Scientist: The target is a putative pterin-4-alpha-carbinolamine dehydratase from Paracoccus.

Target sequence: MTDRSKDKIVEGAPALLPDELRRALADLPDWRLAEDGKSICREWRFKNFRRAAQLANLAAWQAEAAGHHPDIAFGWGHARVTYATHSAGGVTMNDLIMAARLDTALG

Starting nanobody, numbered sequentially rather than by an antibody scheme: QLQLVESGGGLVQAGGSLRLSCTASGSTNLMGWFRQGPGKEREFVAVIYVKDGGTYYVDSVKGRFTISRDNAKNTLYLQMNSLKSEDTAVYYCAALSATPDDIELYWGKGTRVTVSS

The two are predicted to dock like this:
């Protein structure tokens, strides 16, 4: 089990090869690869809108701290955070690091 | 309800140092500092992850500011060295509290830091 939450964000990181990505996602069991293979996401359920908005605020806080930003969607009782590196054309180690940091904050 | 109480702000000359404190009344998962300068948006400064002690900073303060936490006192610190006029702001303590079915983000009232030339 590799703890990626303490790894550093590296500008210009390349997209992971499919085998690398599959192995890395084994360490992030709550995160799923998108159908297009170019992003990872996690979803939450909450009792109301305010809780979902607070999840969104956490993700935004971490994004500003790292300089690497997700797409965030939320509504009444649910939130979803999606990491991708568009400039690399897929999922990079930076996306995995951000996912691990979010999991650690919730932990 | 979690309470956050900041202290340690004040007037300081450029090049000087200040240490901010923030005491939390209950358990937290993340604690950090934000600041809002005159006429500016509130911006992230630093965060500490309570579980593993990881710390992260905005680039403009790296090497000058150090965030730390005293677990026994439930107190967050921000050591600010080599202060610059652009560090003038109201500094806000922030904390996240999360349980399996609940998440809350809390803010302190802020403490003013003024850096004079």
């Amino acid at each position: 089990m590799t703890d990626r939450s303490k790894d550093k964000i590296v500008e210009g990181a390349p997209a992971l090869l499919p085998d690398e990505l599959r192995r890395a996602l084994a360490d992030l069991p709550d995160w799923r690869l998108a159908e297009d293979g170019k992003s990872i996401c996690r979803e939450w359920r909450f009792k109301n809108f305010r809780r979902a908005a607070q999840l969104a605020n956490l993700a935004a806080w971490q994004a500003e701290a790292a300089g690497h930003h997700p797409d965030i969607a939320f509504g009444w009782g649910h939130a979803r955070v999606t990491y991708a590196t568009h400039s690399a054309g897929g999922v990079t180690m930076n996306d995995l690091i951000m996912a691990a940091r979010l999991d650690t904050a919730l932990g | 309800q979690l309470q956050l109480v900041e202290s340690g702000g004040g007037l300081v000359q450029a090049g000087g140092s200040l240490r901010l404190s923030c005491t939390a009344s209950g358990s937290t998962n993340l604690m950090g500092w934000f600041r809002q300068g005159p006429g500016k948006e509130r911006e992230f400064v630093a965060v500490i992850y309570v579980k593993d002690g990881g710390t992260y900073y905005v680039d403009s303060v790296k090497g000058r500011f150090t965030i730390s936490r005293d677990n026994a006192k439930n107190t967050l610190y921000l050591q600010m060295n080599s202060l610059k006029s652009e560090d003038t702001a109201v500094y806000y303590c922030a904390a996240l509290s999360a349980t399996p079915d609940d998440i809350e983000l809390y803010w302190g009232k802020g403490t003013r830091v003024t850096v004079s030339s």

Colleague: Every structure and outcome here comes from computed predictions, not from measurement.

Scientist: Round one pairs G54->Y in the binder's CDR2 with A98->M in CDR3. What happens?

Colleague: Predicted binding is greatly reduced, so the starting design remains the incumbent. Binder G54 has no lasting target contact, while A98 rests against target L106. The variant has no reliable placement. Both edits add bulk and might cause crowding, but their effects can't be separated.

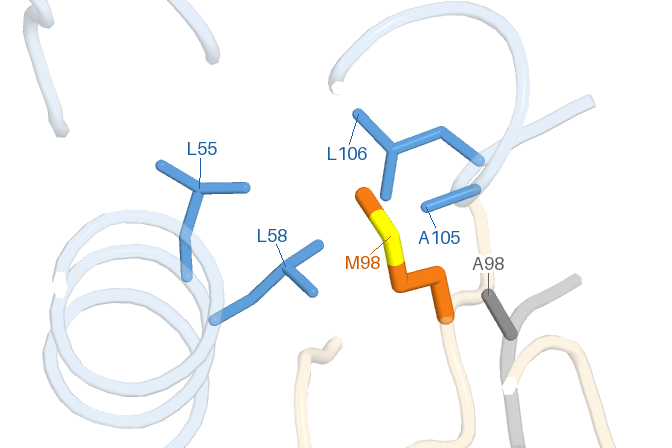
A98->M is overlaid on the earlier pose, with the old side chain gray, the new one orange, and target L55, L58, A105 and L106 blue. The close-ups each come from a single predicted structure, whose polar contacts are dashed; the description keeps to bonds found in a majority of the models.

Scientist: What about Y56->V, just past CDR2, with L105->R in CDR3?

Colleague: That pair is predicted to destabilize the complex severely. Binder Y56 hydrogen-bonds to the target's S5 backbone and to R101, which it also lies against, while binder L105 touches target W61. The new pose is uncertain, but valine can't supply those hydrogen bonds, and arginine puts charge at a hydrophobic contact.

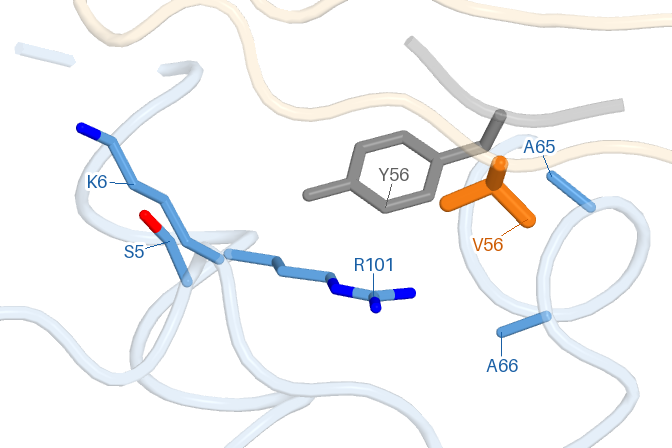
Y56->V is shown with target S5, K6 and R101.

Scientist: Round three tries L30->M in CDR1. How does it compare?

Colleague: Predicted binding is essentially unchanged, and the edit isn't kept. Leucine contacts target A105, whereas methionine reaches target L58 and W61. Binder L96 picks up target A105, and binder E104 gains a hydrogen bond to target Q54. This looks like an exchange of comparable hydrophobic arrangements.

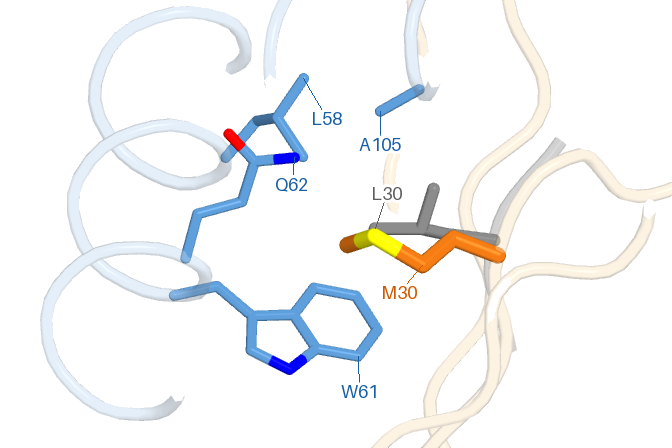
L30->M appears beside target L58, W61 and A105.

Scientist: And E104->D in the binder's CDR3?

Colleague: It is expected to hurt badly. The glutamate forms salt bridges with target R50 and R51, and the aspartate variant can't be positioned with confidence. The charge is the same, so I infer that reach matters: aspartate is one methylene shorter.

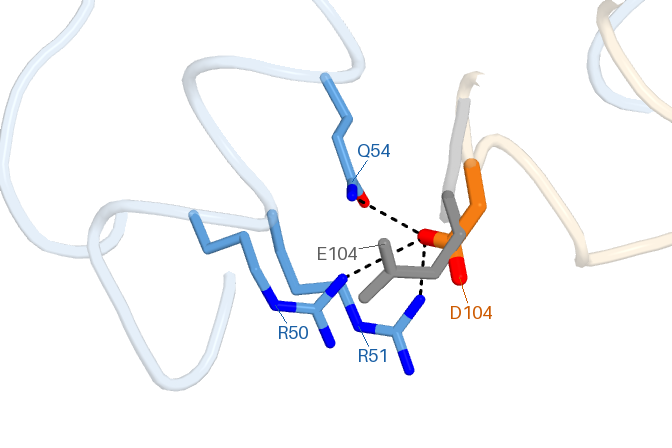
E104->D is drawn with target R50, R51 and Q54.

Scientist: Round five is A94->S, at the base of CDR3. What does that do?

Colleague: It gives a far poorer predicted binder. The alanine sits against target W61, and no dependable pose emerges with serine. Adding a hydroxyl may be costly in a snug, nonpolar spot where it would have to shed water.

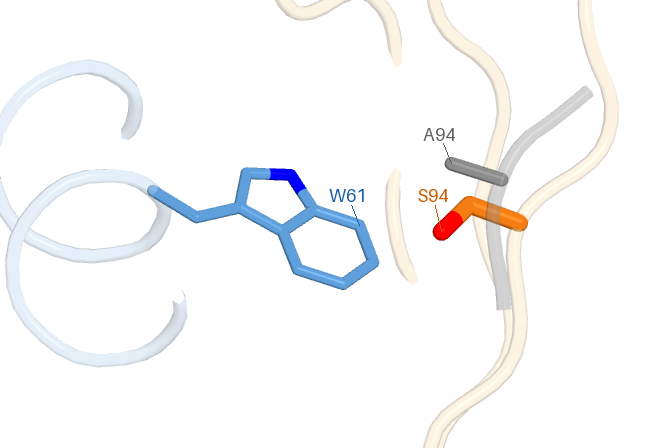
A94->S is shown beside target W61.

Scientist: Next come T28->V and L30->I in CDR1, D52->S in CDR2, and L105->F. How do they fare together?

Colleague: They are predicted to diminish binding sharply. In the incumbent, T28 has no regular partner, L30 meets target A105, and L105 meets target W61. Binder D52 hydrogen-bonds to target S5 and K6. With four edits and no trustworthy pose, I can't single out a cause.

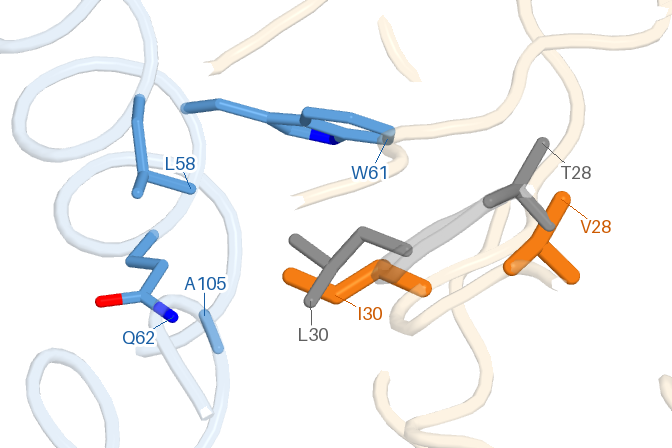
L30->I and T28->V appear with target L58, W61 and A105.

Scientist: What does round seven give, with N29->Q in CDR1 and D101->Y in CDR3?

Colleague: A large drop in predicted binding. Binder N29 hydrogen-bonds to the backbone of target A105, while binder D101 has no persistent contact. A longer amide might miss that backbone, but the variant's placement is unresolved and the tyrosine could also be responsible.

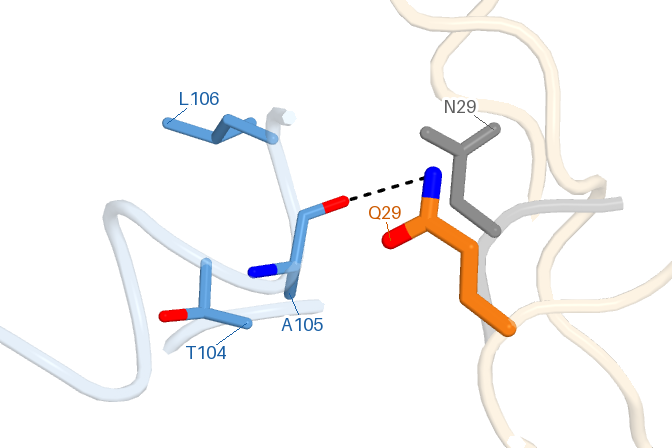
N29->Q is shown with target T104, A105 and L106.

Scientist: How about N29->E with L105->I?

Colleague: This combination is expected to hurt greatly, leaving the starting design as the incumbent. It alters the binder's hydrogen-bond partner for the target A105 backbone and one of its contacts with target W61. Glutamate can't donate a hydrogen bond as asparagine does, which may matter, though there is no credible pose to inspect.

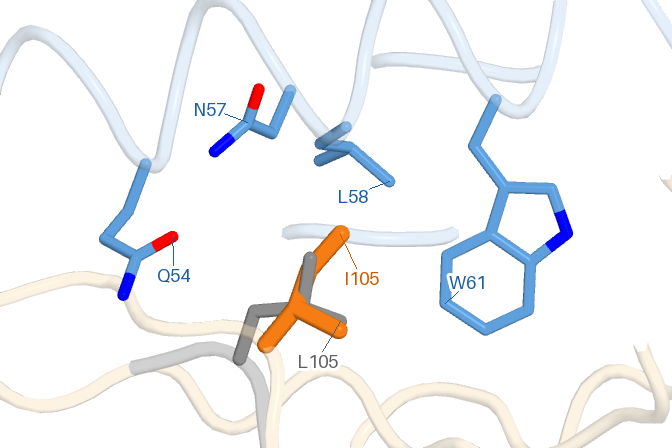
L105->I is overlaid on the earlier pose beside target Q54, N57, L58 and W61.

Scientist: Round nine makes D52->N alone. What is the outcome?

Colleague: Predicted binding is improved, and this becomes the incumbent. Asparagine keeps the hydrogen bond to target S5, along with the backbone hydrogen bond and packing at target K6. It also removes a negative charge near target D3, so relief of repulsion is a likely explanation. Elsewhere, binder L96 gains contact with target A105.

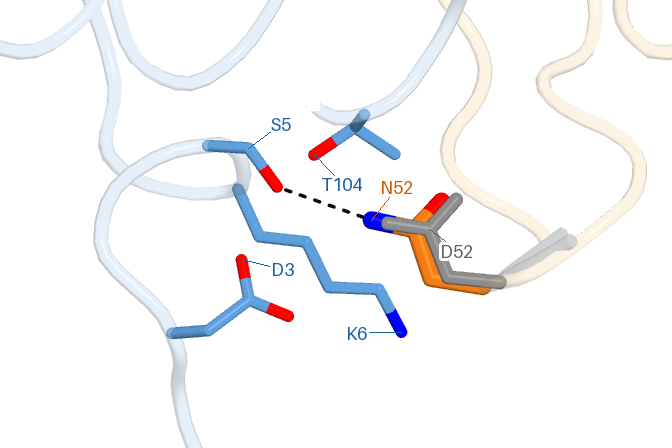
D52->N is drawn with target D3, S5 and K6.

Scientist: With N52 carried forward, what do Y49->F and G54->T do in CDR2?

Colleague: They are predicted to destabilize the complex greatly. Phenylalanine still lies against target R101, T104 and A105, but lacks the hydroxyl that bonds to target Q62. Threonine grazes target S5 and K6, where glycine only brushes K6, and binder N52 loses its backbone hydrogen bond to K6. Either missing bond could contribute.

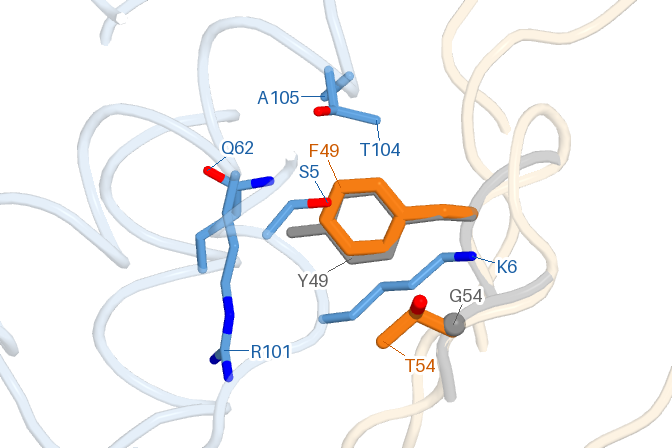
Y49->F and G54->T appear with target S5, K6, Q62, R101, T104 and A105.

Scientist: Round eleven combines N29->Q and L30->D. Where does that land?

Colleague: It is a much poorer predicted binder. The incumbent's N29 bonds to the target A105 backbone, and its L30 now leans on target W61. The variant has no convincing pose. A carboxylate beside that aromatic ring seems unfavorable, but the longer amide may share the blame.

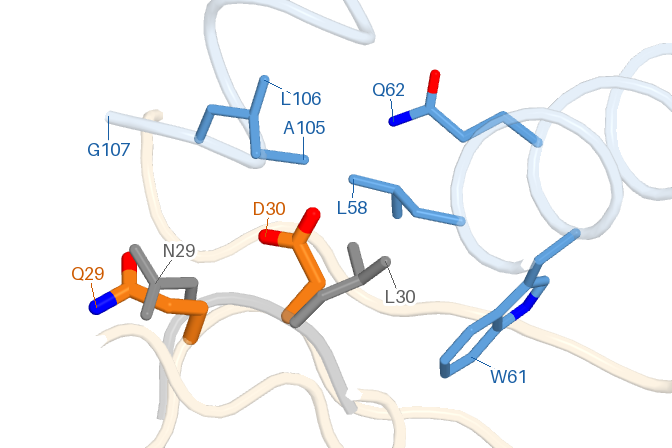
L30->D and N29->Q are overlaid on the earlier pose near target L58, W61 and A105.

Scientist: And G54->L by itself?

Colleague: Predicted binding is reduced. Leucine turns a glancing contact with target K6 into packing against S5 and K6. However, binder N52 loses its backbone hydrogen bond to target K6, and binder F44 loses contact with target E64. The bulk, or the loss of glycine's flexibility, may shift the binder enough to outweigh the added packing.

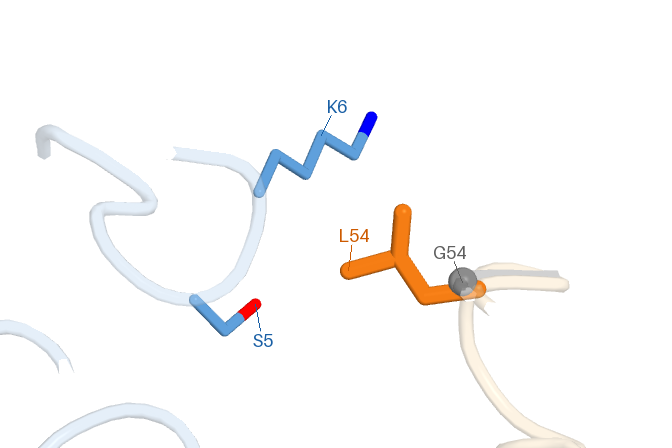
G54->L is shown beside target S5 and K6.

Scientist: Round thirteen makes two CDR3 edits, L96->V and L105->I. What follows?

Colleague: Together they are predicted to stabilize the complex, and both join N52 in the incumbent. Binder position 96 keeps target L58 and trades A105 for W61. Binder position 105 moves from target N57 and W61 to Q54, N57 and L58. The beta-branched pair may fit this helix better, though neither edit can take the credit alone.

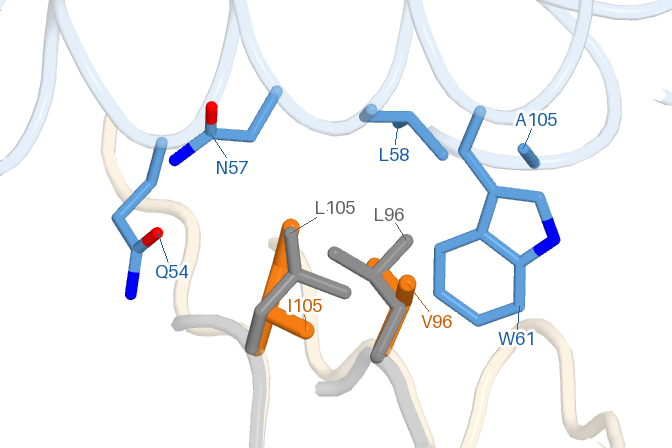
L105->I and L96->V appear with target Q54, N57, L58, W61 and A105.

Scientist: What about Y49->M with N52->F?

Colleague: Predicted binding falls steeply. Methionine keeps target T104 and A105 but gives up R101 and the hydrogen bond to Q62. Phenylalanine touches target K6 and T104, without the hydrogen bonds that the incumbent's N52 makes to D3, S5 and K6. Binder L30 also loses target A105. Hydrophobic contact seems a poor substitute for these polar links.

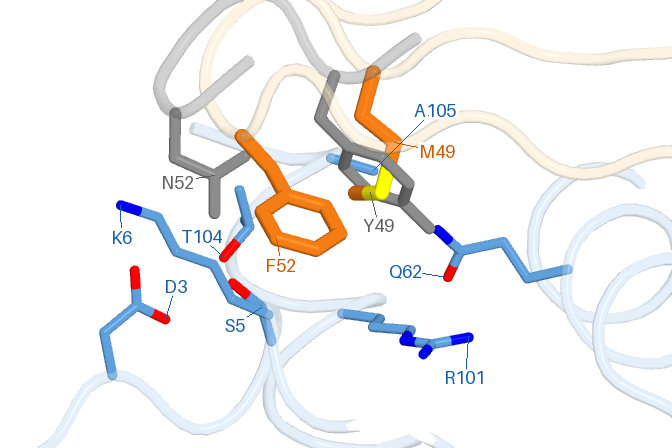
N52->F and Y49->M are drawn with target D3, S5, K6, Q62, R101 and T104.

Scientist: Round fifteen is D101->N on the binder. Does it matter?

Colleague: Predicted binding stays about level, so the incumbent stands. Aspartate only skims target R45 and F46, and asparagine skims just F46. Binder Y56 gains a hydrogen bond to target R101 without evident benefit. The charge at this peripheral position appears to matter little.

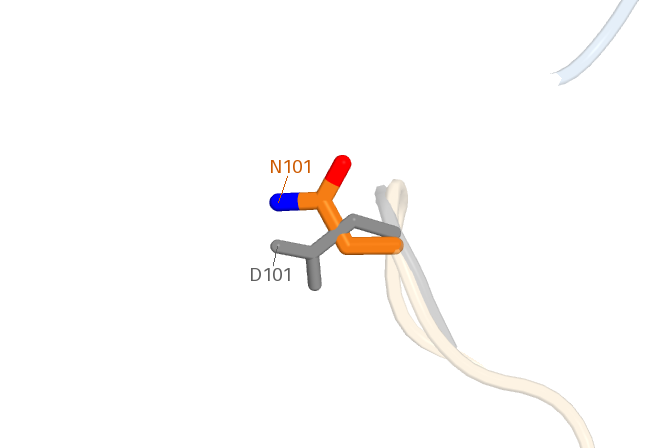
D101->N is shown with no target residue close enough to draw.

Scientist: How does N52->P fare?

Colleague: It is predicted to diminish binding. Proline still rests on target K6, but the hydrogen bonds to target D3, S5 and K6 disappear, as does binder K51's contact with target T104. Proline has neither a polar side chain nor a backbone NH, and it constrains the loop, which could explain the losses.

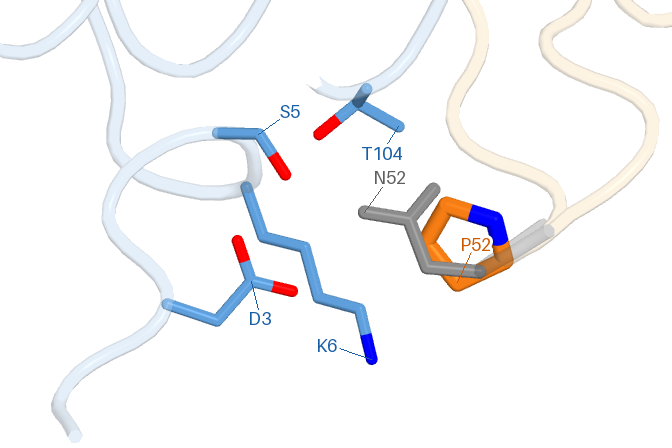
N52->P appears with target D3, S5, K6 and T104.

Scientist: And N52->T?

Colleague: Predicted binding is about the same, and N52 stays. Threonine drops the hydrogen bonds to target D3 and S5 but preserves the backbone bond and packing at K6. Binder Y49 gains packing against target Q62, while binder L30 loses target A105. Set beside proline, this suggests that the backbone bond matters more than the side-chain bonds.

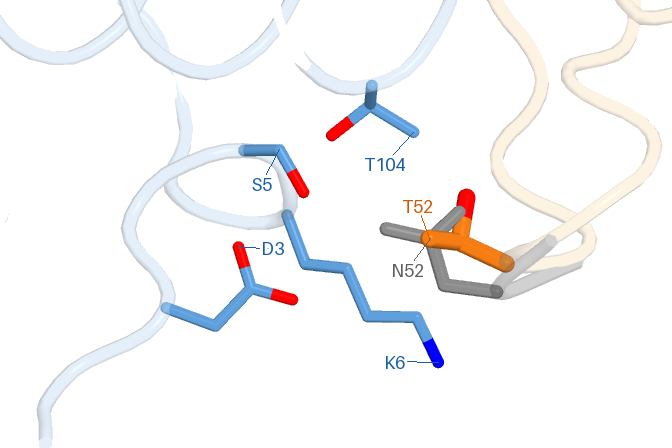
N52->T is drawn with target D3, S5 and K6.

Scientist: Round eighteen spans all three loops with L30->M, G53->D, V96->L and I103->V. What is the result?

Colleague: The set is predicted to boost binding, and all four edits enter the incumbent. Binder M30 covers target L58 and W61, where leucine covers W61 and A105. The restored binder L96 keeps target L58 and switches from W61 to A105. Binder V103 retains target F46, Q54 and L55 but releases L58, and binder I105 trades target Q54 for W61. Neither residue at binder position 53 makes a sustained contact.

The hydrophobic side chains may share the surface better this way. L30->M alone is neutral in the starting design, and nothing isolates one edit as the cause here.

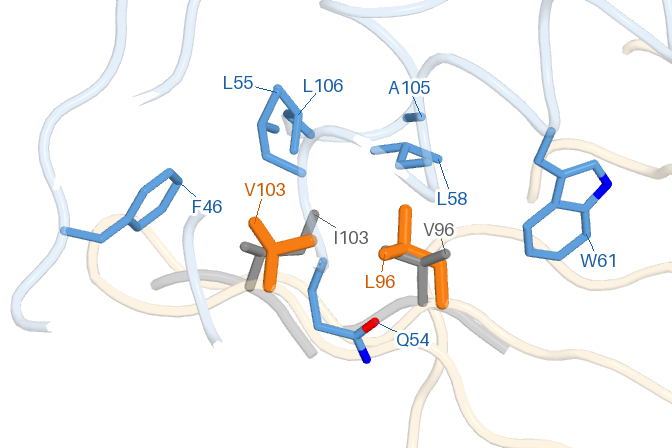
I103->V and V96->L appear with target F46, Q54, L55, L58, W61 and A105.

Scientist: What happens with I105->L, restoring the binder's starting residue?

Colleague: It is expected to hurt greatly, so I105 stays. Isoleucine contacts target N57, L58 and W61, whereas leucine reaches only N57 and W61. The two are isomers, which points to shape: in this setting, isoleucine's branching seems to supply a valuable contact with target L58.

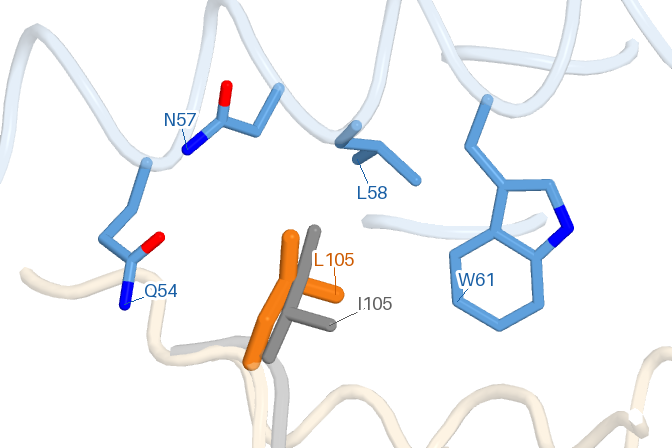
I105->L is shown with target Q54, N57, L58 and W61.

Scientist: Which design comes out best overall?

Colleague: The incumbent from round eighteen, a far better predicted binder than the start, with a confidently modelled interface. It carries L30->M, D52->N, G53->D, I103->V and L105->I.

Final sequence: QLQLVESGGGLVQAGGSLRLSCTASGSTNMMGWFRQGPGKEREFVAVIYVKNDGTYYVDSVKGRFTISRDNAKNTLYLQMNSLKSEDTAVYYCAALSATPDDVEIYWGKGTRVTVSS

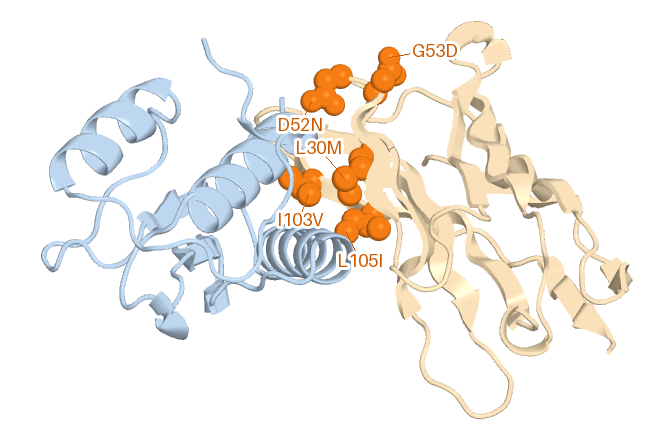
The final complex shows the target in pale blue and the binder in pale orange, with side chains that differ from the start as orange spheres.

Scientist: So what does this target want from a binder?

Colleague: The predictions favor a closely fitted hydrophobic surface around target W61 and L58. Binder framework residues F34, F44 and V47 join M30, A94 and I105 around W61, while M30, L96 and I105 cover L58. Single edits support alanine over serine at binder position 94 and isoleucine over leucine at 105. Binder V103 extends the packing to target F46 and L55, and binder A98 to target L106.

Around that core, they favor polar groups with suitable reach. Binder D102 and E104 pair with target R51 and R50, with glutamate strongly preferred to aspartate at 104. Near target D3, binder position 52 does best with a neutral polar residue, asparagine or threonine, that preserves the backbone bond to target K6. Binder N29, Y49 and Y56 hydrogen-bond to target A105, Q62 and S5 respectively and look worth keeping, although they change only alongside other edits.

They disfavor proline at binder position 52 and added bulk at binder G54. Charge at the hydrophobic binder positions 30 and 105 also looks risky, though that evidence comes from paired edits.